A surface that mixes positive and negative side chains with exposed proline, leucine and methionine poses an awkward problem: a binder must cover the nonpolar parts without burying a charge that has no partner. Such is this largely helical site on a DUF1330 domain-containing protein from Cytophagales. The binder is a nanobody of 124 residues.

Target sequence: MLYFTQILFVNEGQEAVFHSFEDRVLPLLQRHRGELLYRVRPLKPAVVATAMGYPYEVHLVTFPTMADFEAYRDDPERLQHMPLKNQSIAKVLLIKGEQLS

Starting nanobody: EVQVVESGGGLVQPGGSLRLSCAASGFTSGYYIASIAWYRQAPGNQHERVAIISSAGNTNYRDSVKGRFTISRDNAKNTGYLQMNSLKSEDTAVYYCATVIRPRGSLDDGPAYWGQGTQVTVSS

Co-folded model of the target and the binder:
Amino acid sequence: MLYFTQILFVNEGQEAVFHSFEDRVLPLLQRHRGELLYRVRPLKPAVVATAMGYPYEVHLVTFPTMADFEAYRDDPERLQHMPLKNQSIAKVLLIKGEQLS
Amino acid sequence: EVQVVESGGGLVQPGGSLRLSCAASGFTSGYYIASIAWYRQAPGNQHERVAIISSAGNTNYRDSVKGRFTISRDNAKNTGYLQMNSLKSEDTAVYYCATVIRPRGSLDDGPAYWGQGTQVTVSS
Repeated sequence: MLYFTQILFVNEGQEAVFHSFEDRVLPLLQRHRGELLYRVRPLKPAVVATAMGYPYEVHLVTFPTMADFEAYRDDPERLQHMPLKNQSIAKVLLIKGEQLS
Repeated sequence: EVQVVESGGGLVQPGGSLRLSCAASGFTSGYYIASIAWYRQAPGNQHERVAIISSAGNTNYRDSVKGRFTISRDNAKNTGYLQMNSLKSEDTAVYYCATVIRPRGSLDDGPAYWGQGTQVTVSS
């Protein structure tokens, strides 16, 4: 089981476009055996310290295999919404890991 | 150096058929083609995606071409195909192939490589 942590930074004023992107692509996770375990939109006071700026959302997603993740990333239905991503998302930190315990 | 070459365009009457090919080369066996997509651009219009196929064989089509166009790929030849049937005058455009090619295990979306385009003209 692979775990993906995604820290998302959204362009100021583009939050509605970002939400539209999410509404279209997050449901596709289950098509590829993906599962959204955690999705948080922190208020600024909840961010105690940062060297990267204030995140808009943080996601924890699982996939059984790397091939499942790649199939989601490259899903033609997801790819048609890339203009929404490019307009709304300023940067992303994506970390792949394994559960140790 | 990665190269993408389209072929198979031409002049055809309405109701006719054409098969476009997209051949990718110039990368090692540690890389794979993650997706092959066909775009088209008519004069004065923006590029629009016509069809796409993933490495897993999943496809998506623009509504206006569903049922008439079929995308496929031959991974052994690093080649994609667009079978275009029941062609209409509104299908007239330059058709471009775009491929995403990246190493296995990469987390990034990776770069797209574009061909130079092939003209499709549907005219009576």

All structures and binding outcomes here are a model's predictions, not measurements. Residues are numbered sequentially along each chain, not by an antibody convention.

The starting nanobody is the initial working design. The first replacement is S54L, in CDR2, where the serine rests against target P76. Scored against the target, this design shows a predicted loss in affinity. The model cannot place it reliably, but leucine may need more room than this position offers.

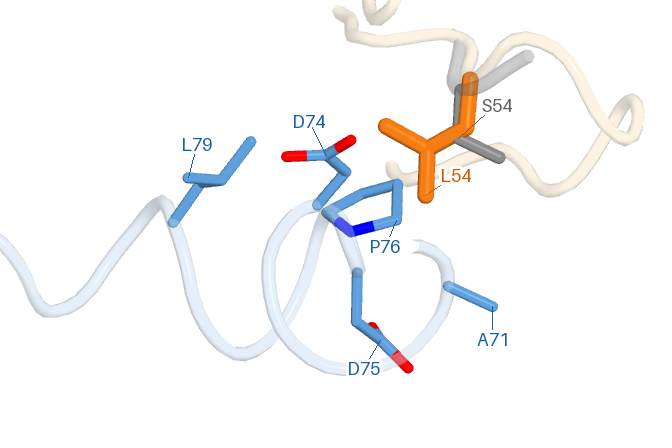
S54L is laid onto the earlier design's pose, with the old side chain gray, the new one orange and target residues, including D74, P76 and L79, blue. Dashes in these pictures mark polar contacts in a single prediction; the discussion ignores those that don't recur across predictions.

D108G removes a CDR3 side chain from a residue that shares a backbone hydrogen bond with target R73. The computed verdict is beneficial, and D108G joins the working design. The glycine only grazes R73, while neighboring binder L107 gains a backbone hydrogen bond to it. Glycine's flexibility plausibly lets the loop settle more comfortably against the arginine.

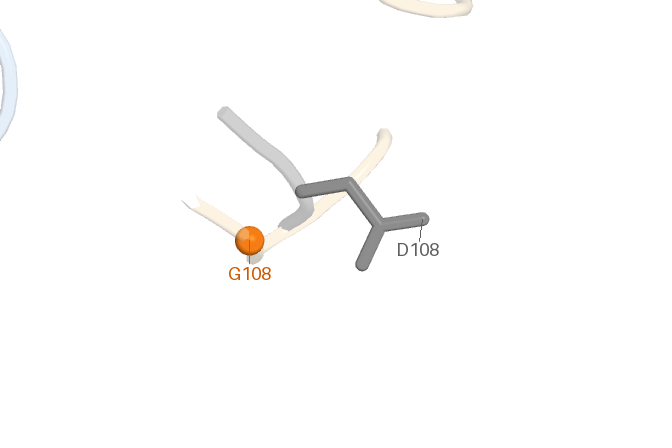
D108G is shown in close-up, with no target residue near enough to be drawn.

D109R reverses the charge of a CDR3 aspartate that forms salt bridges with target R78 and K85. With this replacement, the complex is expected to form less readily. No dependable arrangement emerges, though a cation facing cationic partners is a likely liability.

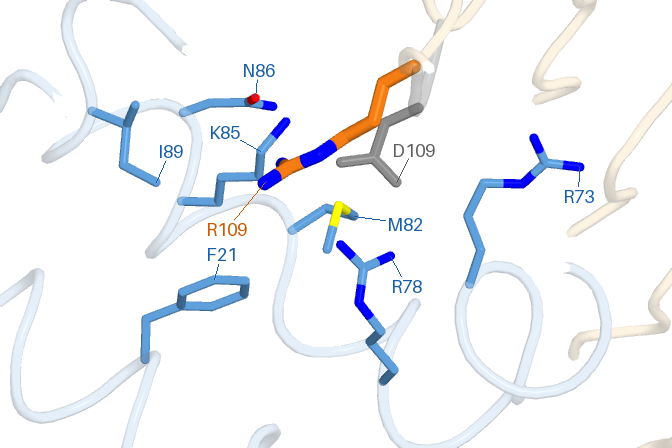
D109R is laid onto the earlier pose near target R78, M82 and K85.

L107D puts an acid in place of the CDR3 leucine, which lies against target M66, L94 and K96 besides bonding to R73. As modeled, it appears to impair binding. Its contacts are uncertain, but a carboxylate would probably give up water for little return on this largely nonpolar patch.

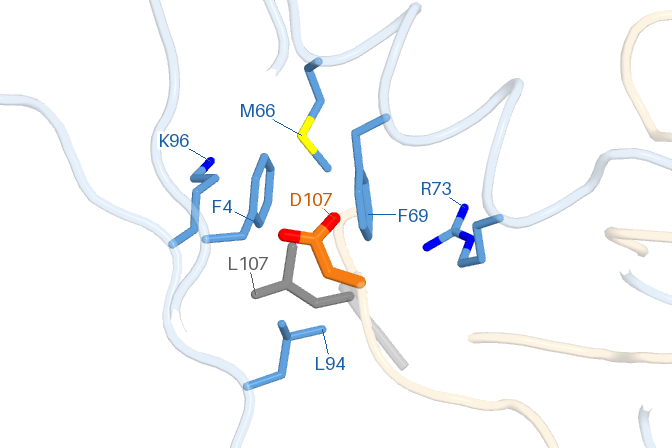
L107D is laid onto the earlier pose among target M66, F69, L94 and K96.

D109W sets a bulky indole where the binder's aspartate pairs with target R78 and K85. Predicted affinity is greatly decreased relative to the working design. The model finds no convincing placement; lost charge pairing and added bulk could both contribute.

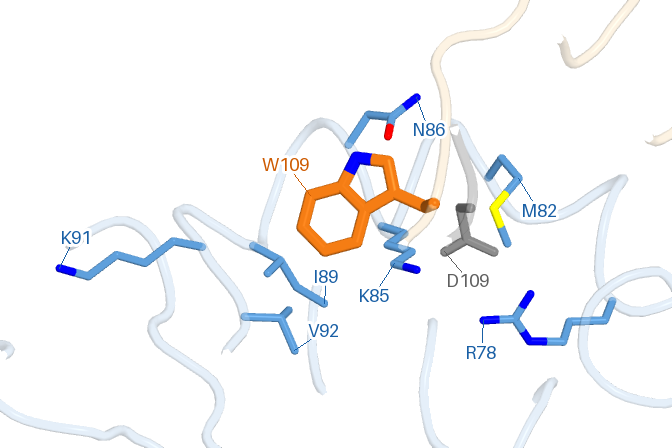
D109W is shown with target R78, M82, K85 and N86.

L107W keeps the binder residue hydrophobic but enlarges it where leucine meets target M66, L94 and K96. This design is predicted to be affinity-lowering. Its geometry is unresolved, so crowding by the rigid rings is only a possibility.

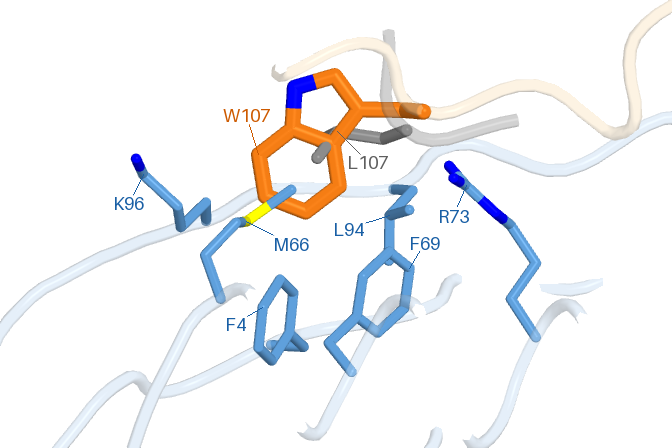
L107W is shown with target M66, F69, L94 and K96.

R102Y replaces a CDR3 arginine that lies against target R73, despite their like charges, and forms a salt bridge with target D74. Assessed against the target, it gives a computed loss in affinity and no trustworthy structure. The salt bridge seems to be worth more than any relief from repulsion.

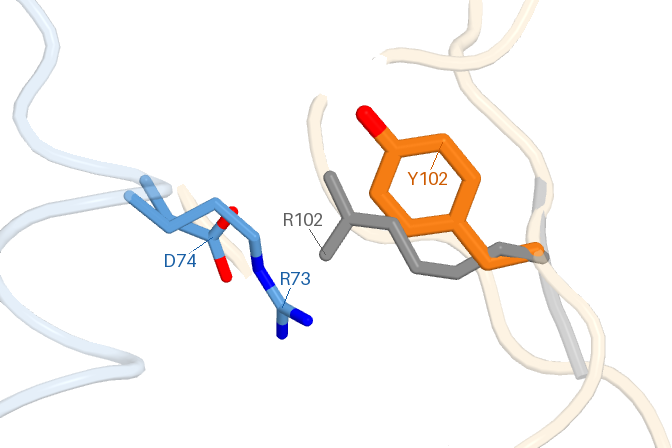
R102Y is laid onto the earlier pose beside target R73 and D74.

L107F offers a phenyl ring to target M66, L94 and K96 in place of the binder's branched leucine. The predicted verdict is detrimental, and the new contacts cannot be read with assurance. Together with the aspartate and tryptophan results, this suggests that the patch selects for leucine's size and shape as well as its nonpolar character.

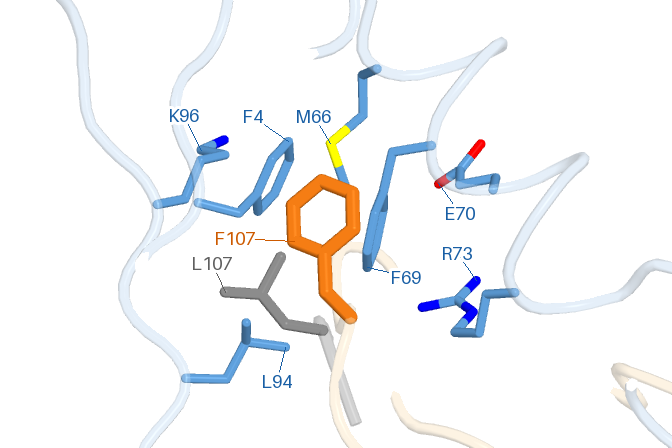
L107F is laid onto the earlier pose among target M66, F69, L94 and K96.

S54R lengthens and charges the CDR2 serine, which in the working design touches target D74. If the binder takes this replacement, the complex is predicted to form far less readily. The model settles on no clear binding mode. Since leucine also fares poorly here, limited space probably outweighs the attraction of nearby acids.

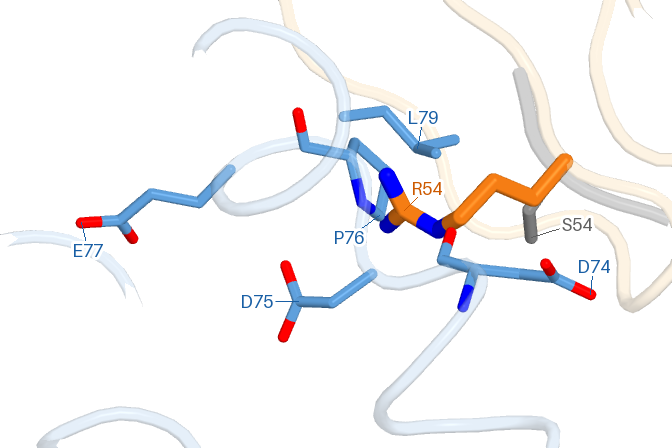
S54R is laid onto the earlier pose near target D74, D75, P76 and E77.

D109I exchanges the binder's acidic partner for target R78 and K85 for a branched hydrocarbon. In the model it appears to impair binding severely, leaving the complex poorly defined. Isoleucine is much smaller than tryptophan, so the missing carboxylate is the likelier common cause at this position.

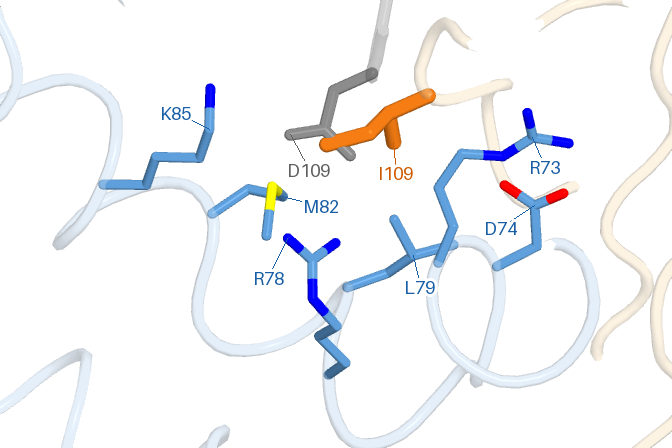
D109I is shown with target R78, M82 and K85.

R102G strips away the binder side chain that leans on target R73 and pairs with D74. Computed affinity falls far below that of the working design, with no reliable placement. Like tyrosine, glycine cannot make the salt bridge, and it also gives up packing and may loosen the loop, which could explain the larger loss.

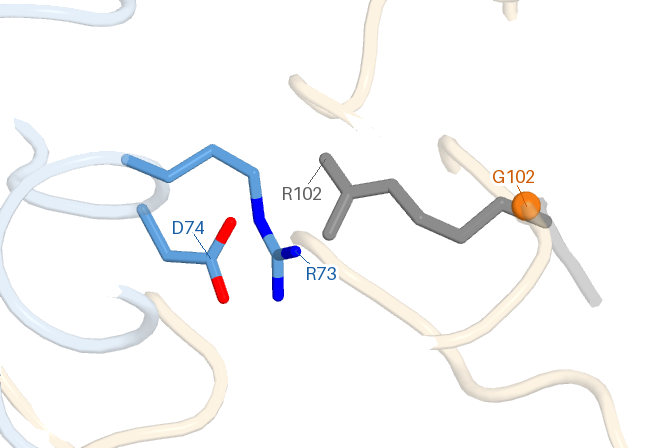
R102G is shown with target R73 and D74.

N58R puts a long cation in CDR2, where the asparagine sits against target P76. It is predicted to be affinity-enhancing and is carried forward with D108G. The arginine keeps the P76 contact, forms a salt bridge with target D75 and lies against target R31 despite their like charges. Binder I52 loses contact with target L79, but the new charge pair probably outweighs these costs.

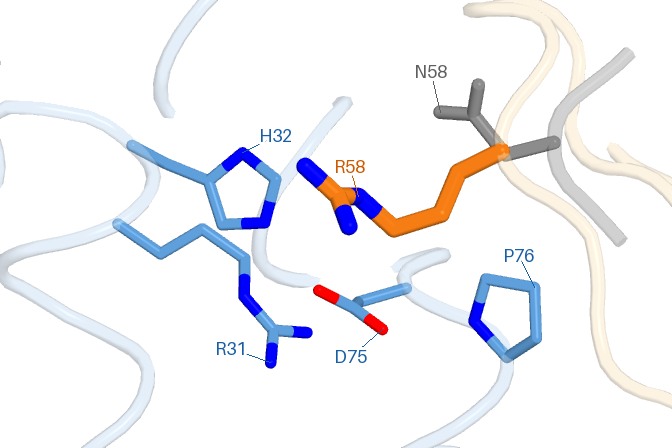
N58R is shown with target R31, H32, D75 and P76.

A112L enlarges a CDR3 alanine that has no consistent contact with the target. The result is a large predicted gain in affinity, and A112L enters the working design. The leucine nestles against target M82, P83 and N86. In the binder's framework, Y39 now meets target P83 and hydrogen bonds to the backbone of target Q80, while R49 also gains a hydrogen bond to Q80.

Binder Y32 loses its hydrogen bond to target R73, binder S54 loses contact with target P76, and binder R58 is no longer close to the charge of target R31. The likely explanation for the gain is that leucine covers unused nonpolar surface and helps seat the framework against the helix.

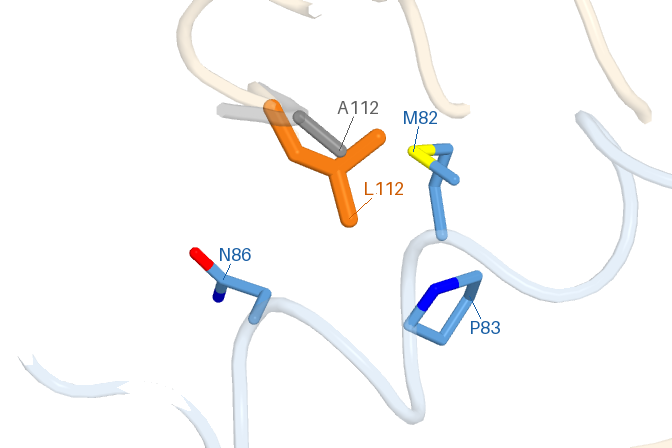
A112L is shown with target M82, P83 and N86, the old binder laid onto the new pose.

D109R is now applied to this working design, whose aspartate pairs with target R78 and K85 and also presses against M82 and K85. The complex is expected to form far less readily. The binder shifts, the arginine merely brushes target L79, and the newly gained Y39 and R49 interactions disappear. Losing this charge anchor appears to unsettle other parts of the interface too.

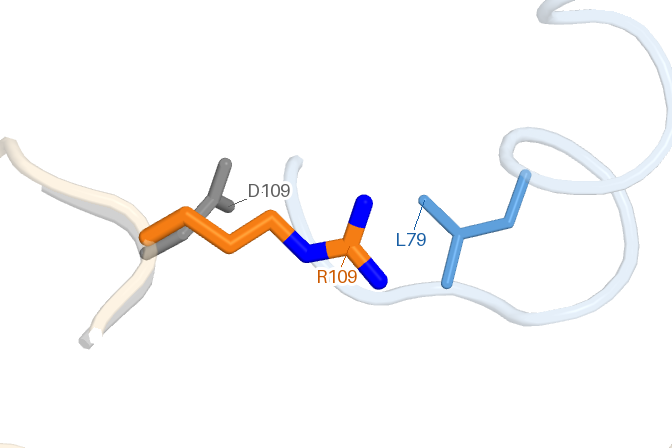
D109R is shown with target L79, the old binder laid onto the new pose.

Y32W enlarges a CDR1 aromatic residue that now only skims target R73. As modeled, it appears to weaken binding. The tryptophan makes just a glancing contact with target D74, and the contacts do not explain the loss.

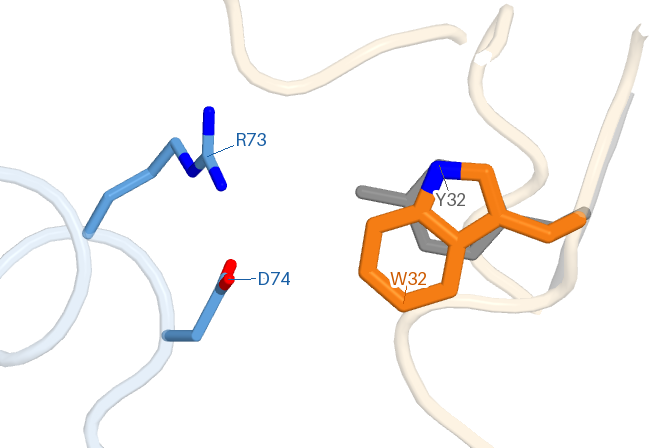
Y32W is shown with target R73 and D74.

T59V swaps a hydroxyl for a methyl on a CDR2 residue at the fringe of target P76. Predicted affinity roughly matches that of the working design, which keeps its threonine. Valine is just as marginal to P76, and binder I52 loses contact with target Q80 at no evident cost.

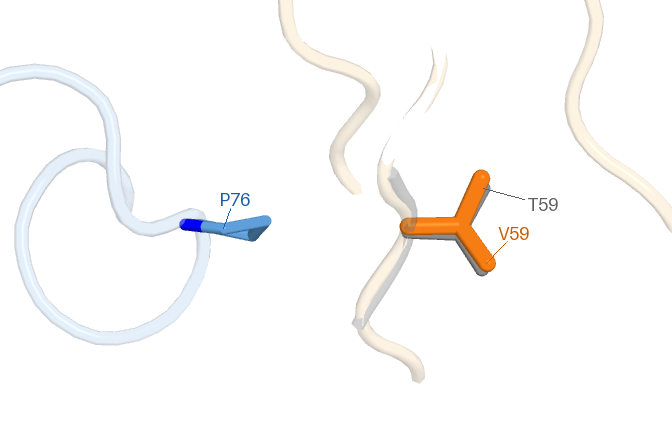
T59V is shown with target P76.

T59W places a much larger side chain at the same binder position, where threonine scarcely reaches target P76. It is predicted to be about affinity-preserving and is not adopted. Tryptophan engages P76 no more closely, suggesting that this side chain points mostly away from the target.

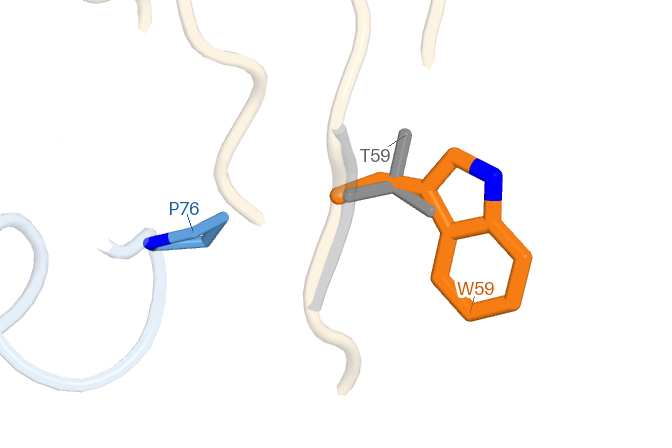
T59W is shown with target P76.

The best design of the series is D108G + N58R + A112L. Its predicted binding is far better than that of the start, and its interface is modeled with confidence.

Final sequence: EVQVVESGGGLVQPGGSLRLSCAASGFTSGYYIASIAWYRQAPGNQHERVAIISSAGRTNYRDSVKGRFTISRDNAKNTGYLQMNSLKSEDTAVYYCATVIRPRGSLGDGPLYWGQGTQVTVSS

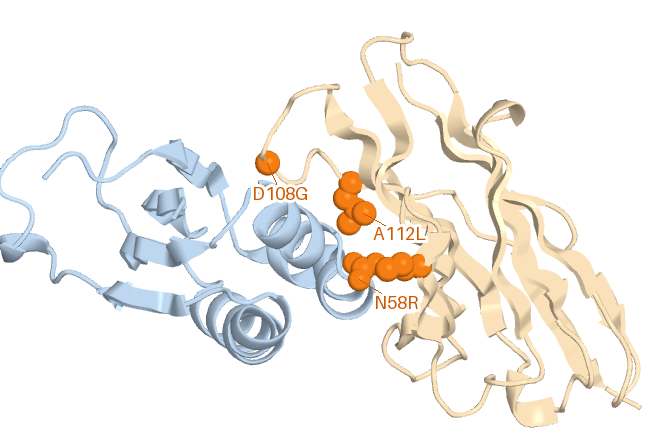
The whole final complex is shown with the target pale blue, the binder pale orange and the side chains that differ from the start as orange spheres.

The predictions favor a binder whose CDR3 combines matched charges with well-sized aliphatic side chains. Binder position 109 wants an acid facing target R78 and K85, and position 102 an arginine reaching target D74. Leucine suits position 107, against target M66, F69 and K96, and position 112, against target M82, P83 and N86. Glycine is preferred to aspartate at 108, beside the backbone hydrogen bonds that link binder S106 and L107 to target R73.

In CDR2, the predictions favor a small residue at 54 and arginine at 58, which in the final model covers target P76 and hydrogen bonds to the backbone of target A71 and D74. Binder I52 and N60 also meet P76, while framework Y39, R49 and W114 support the interface around target Q80 and P83. Binder position 59 tolerates valine or tryptophan without benefit. The changes to avoid on the binder are removing the charges at 102 and 109, putting an acid or an aromatic ring at 107, adding bulk at 54 and placing tryptophan at 32.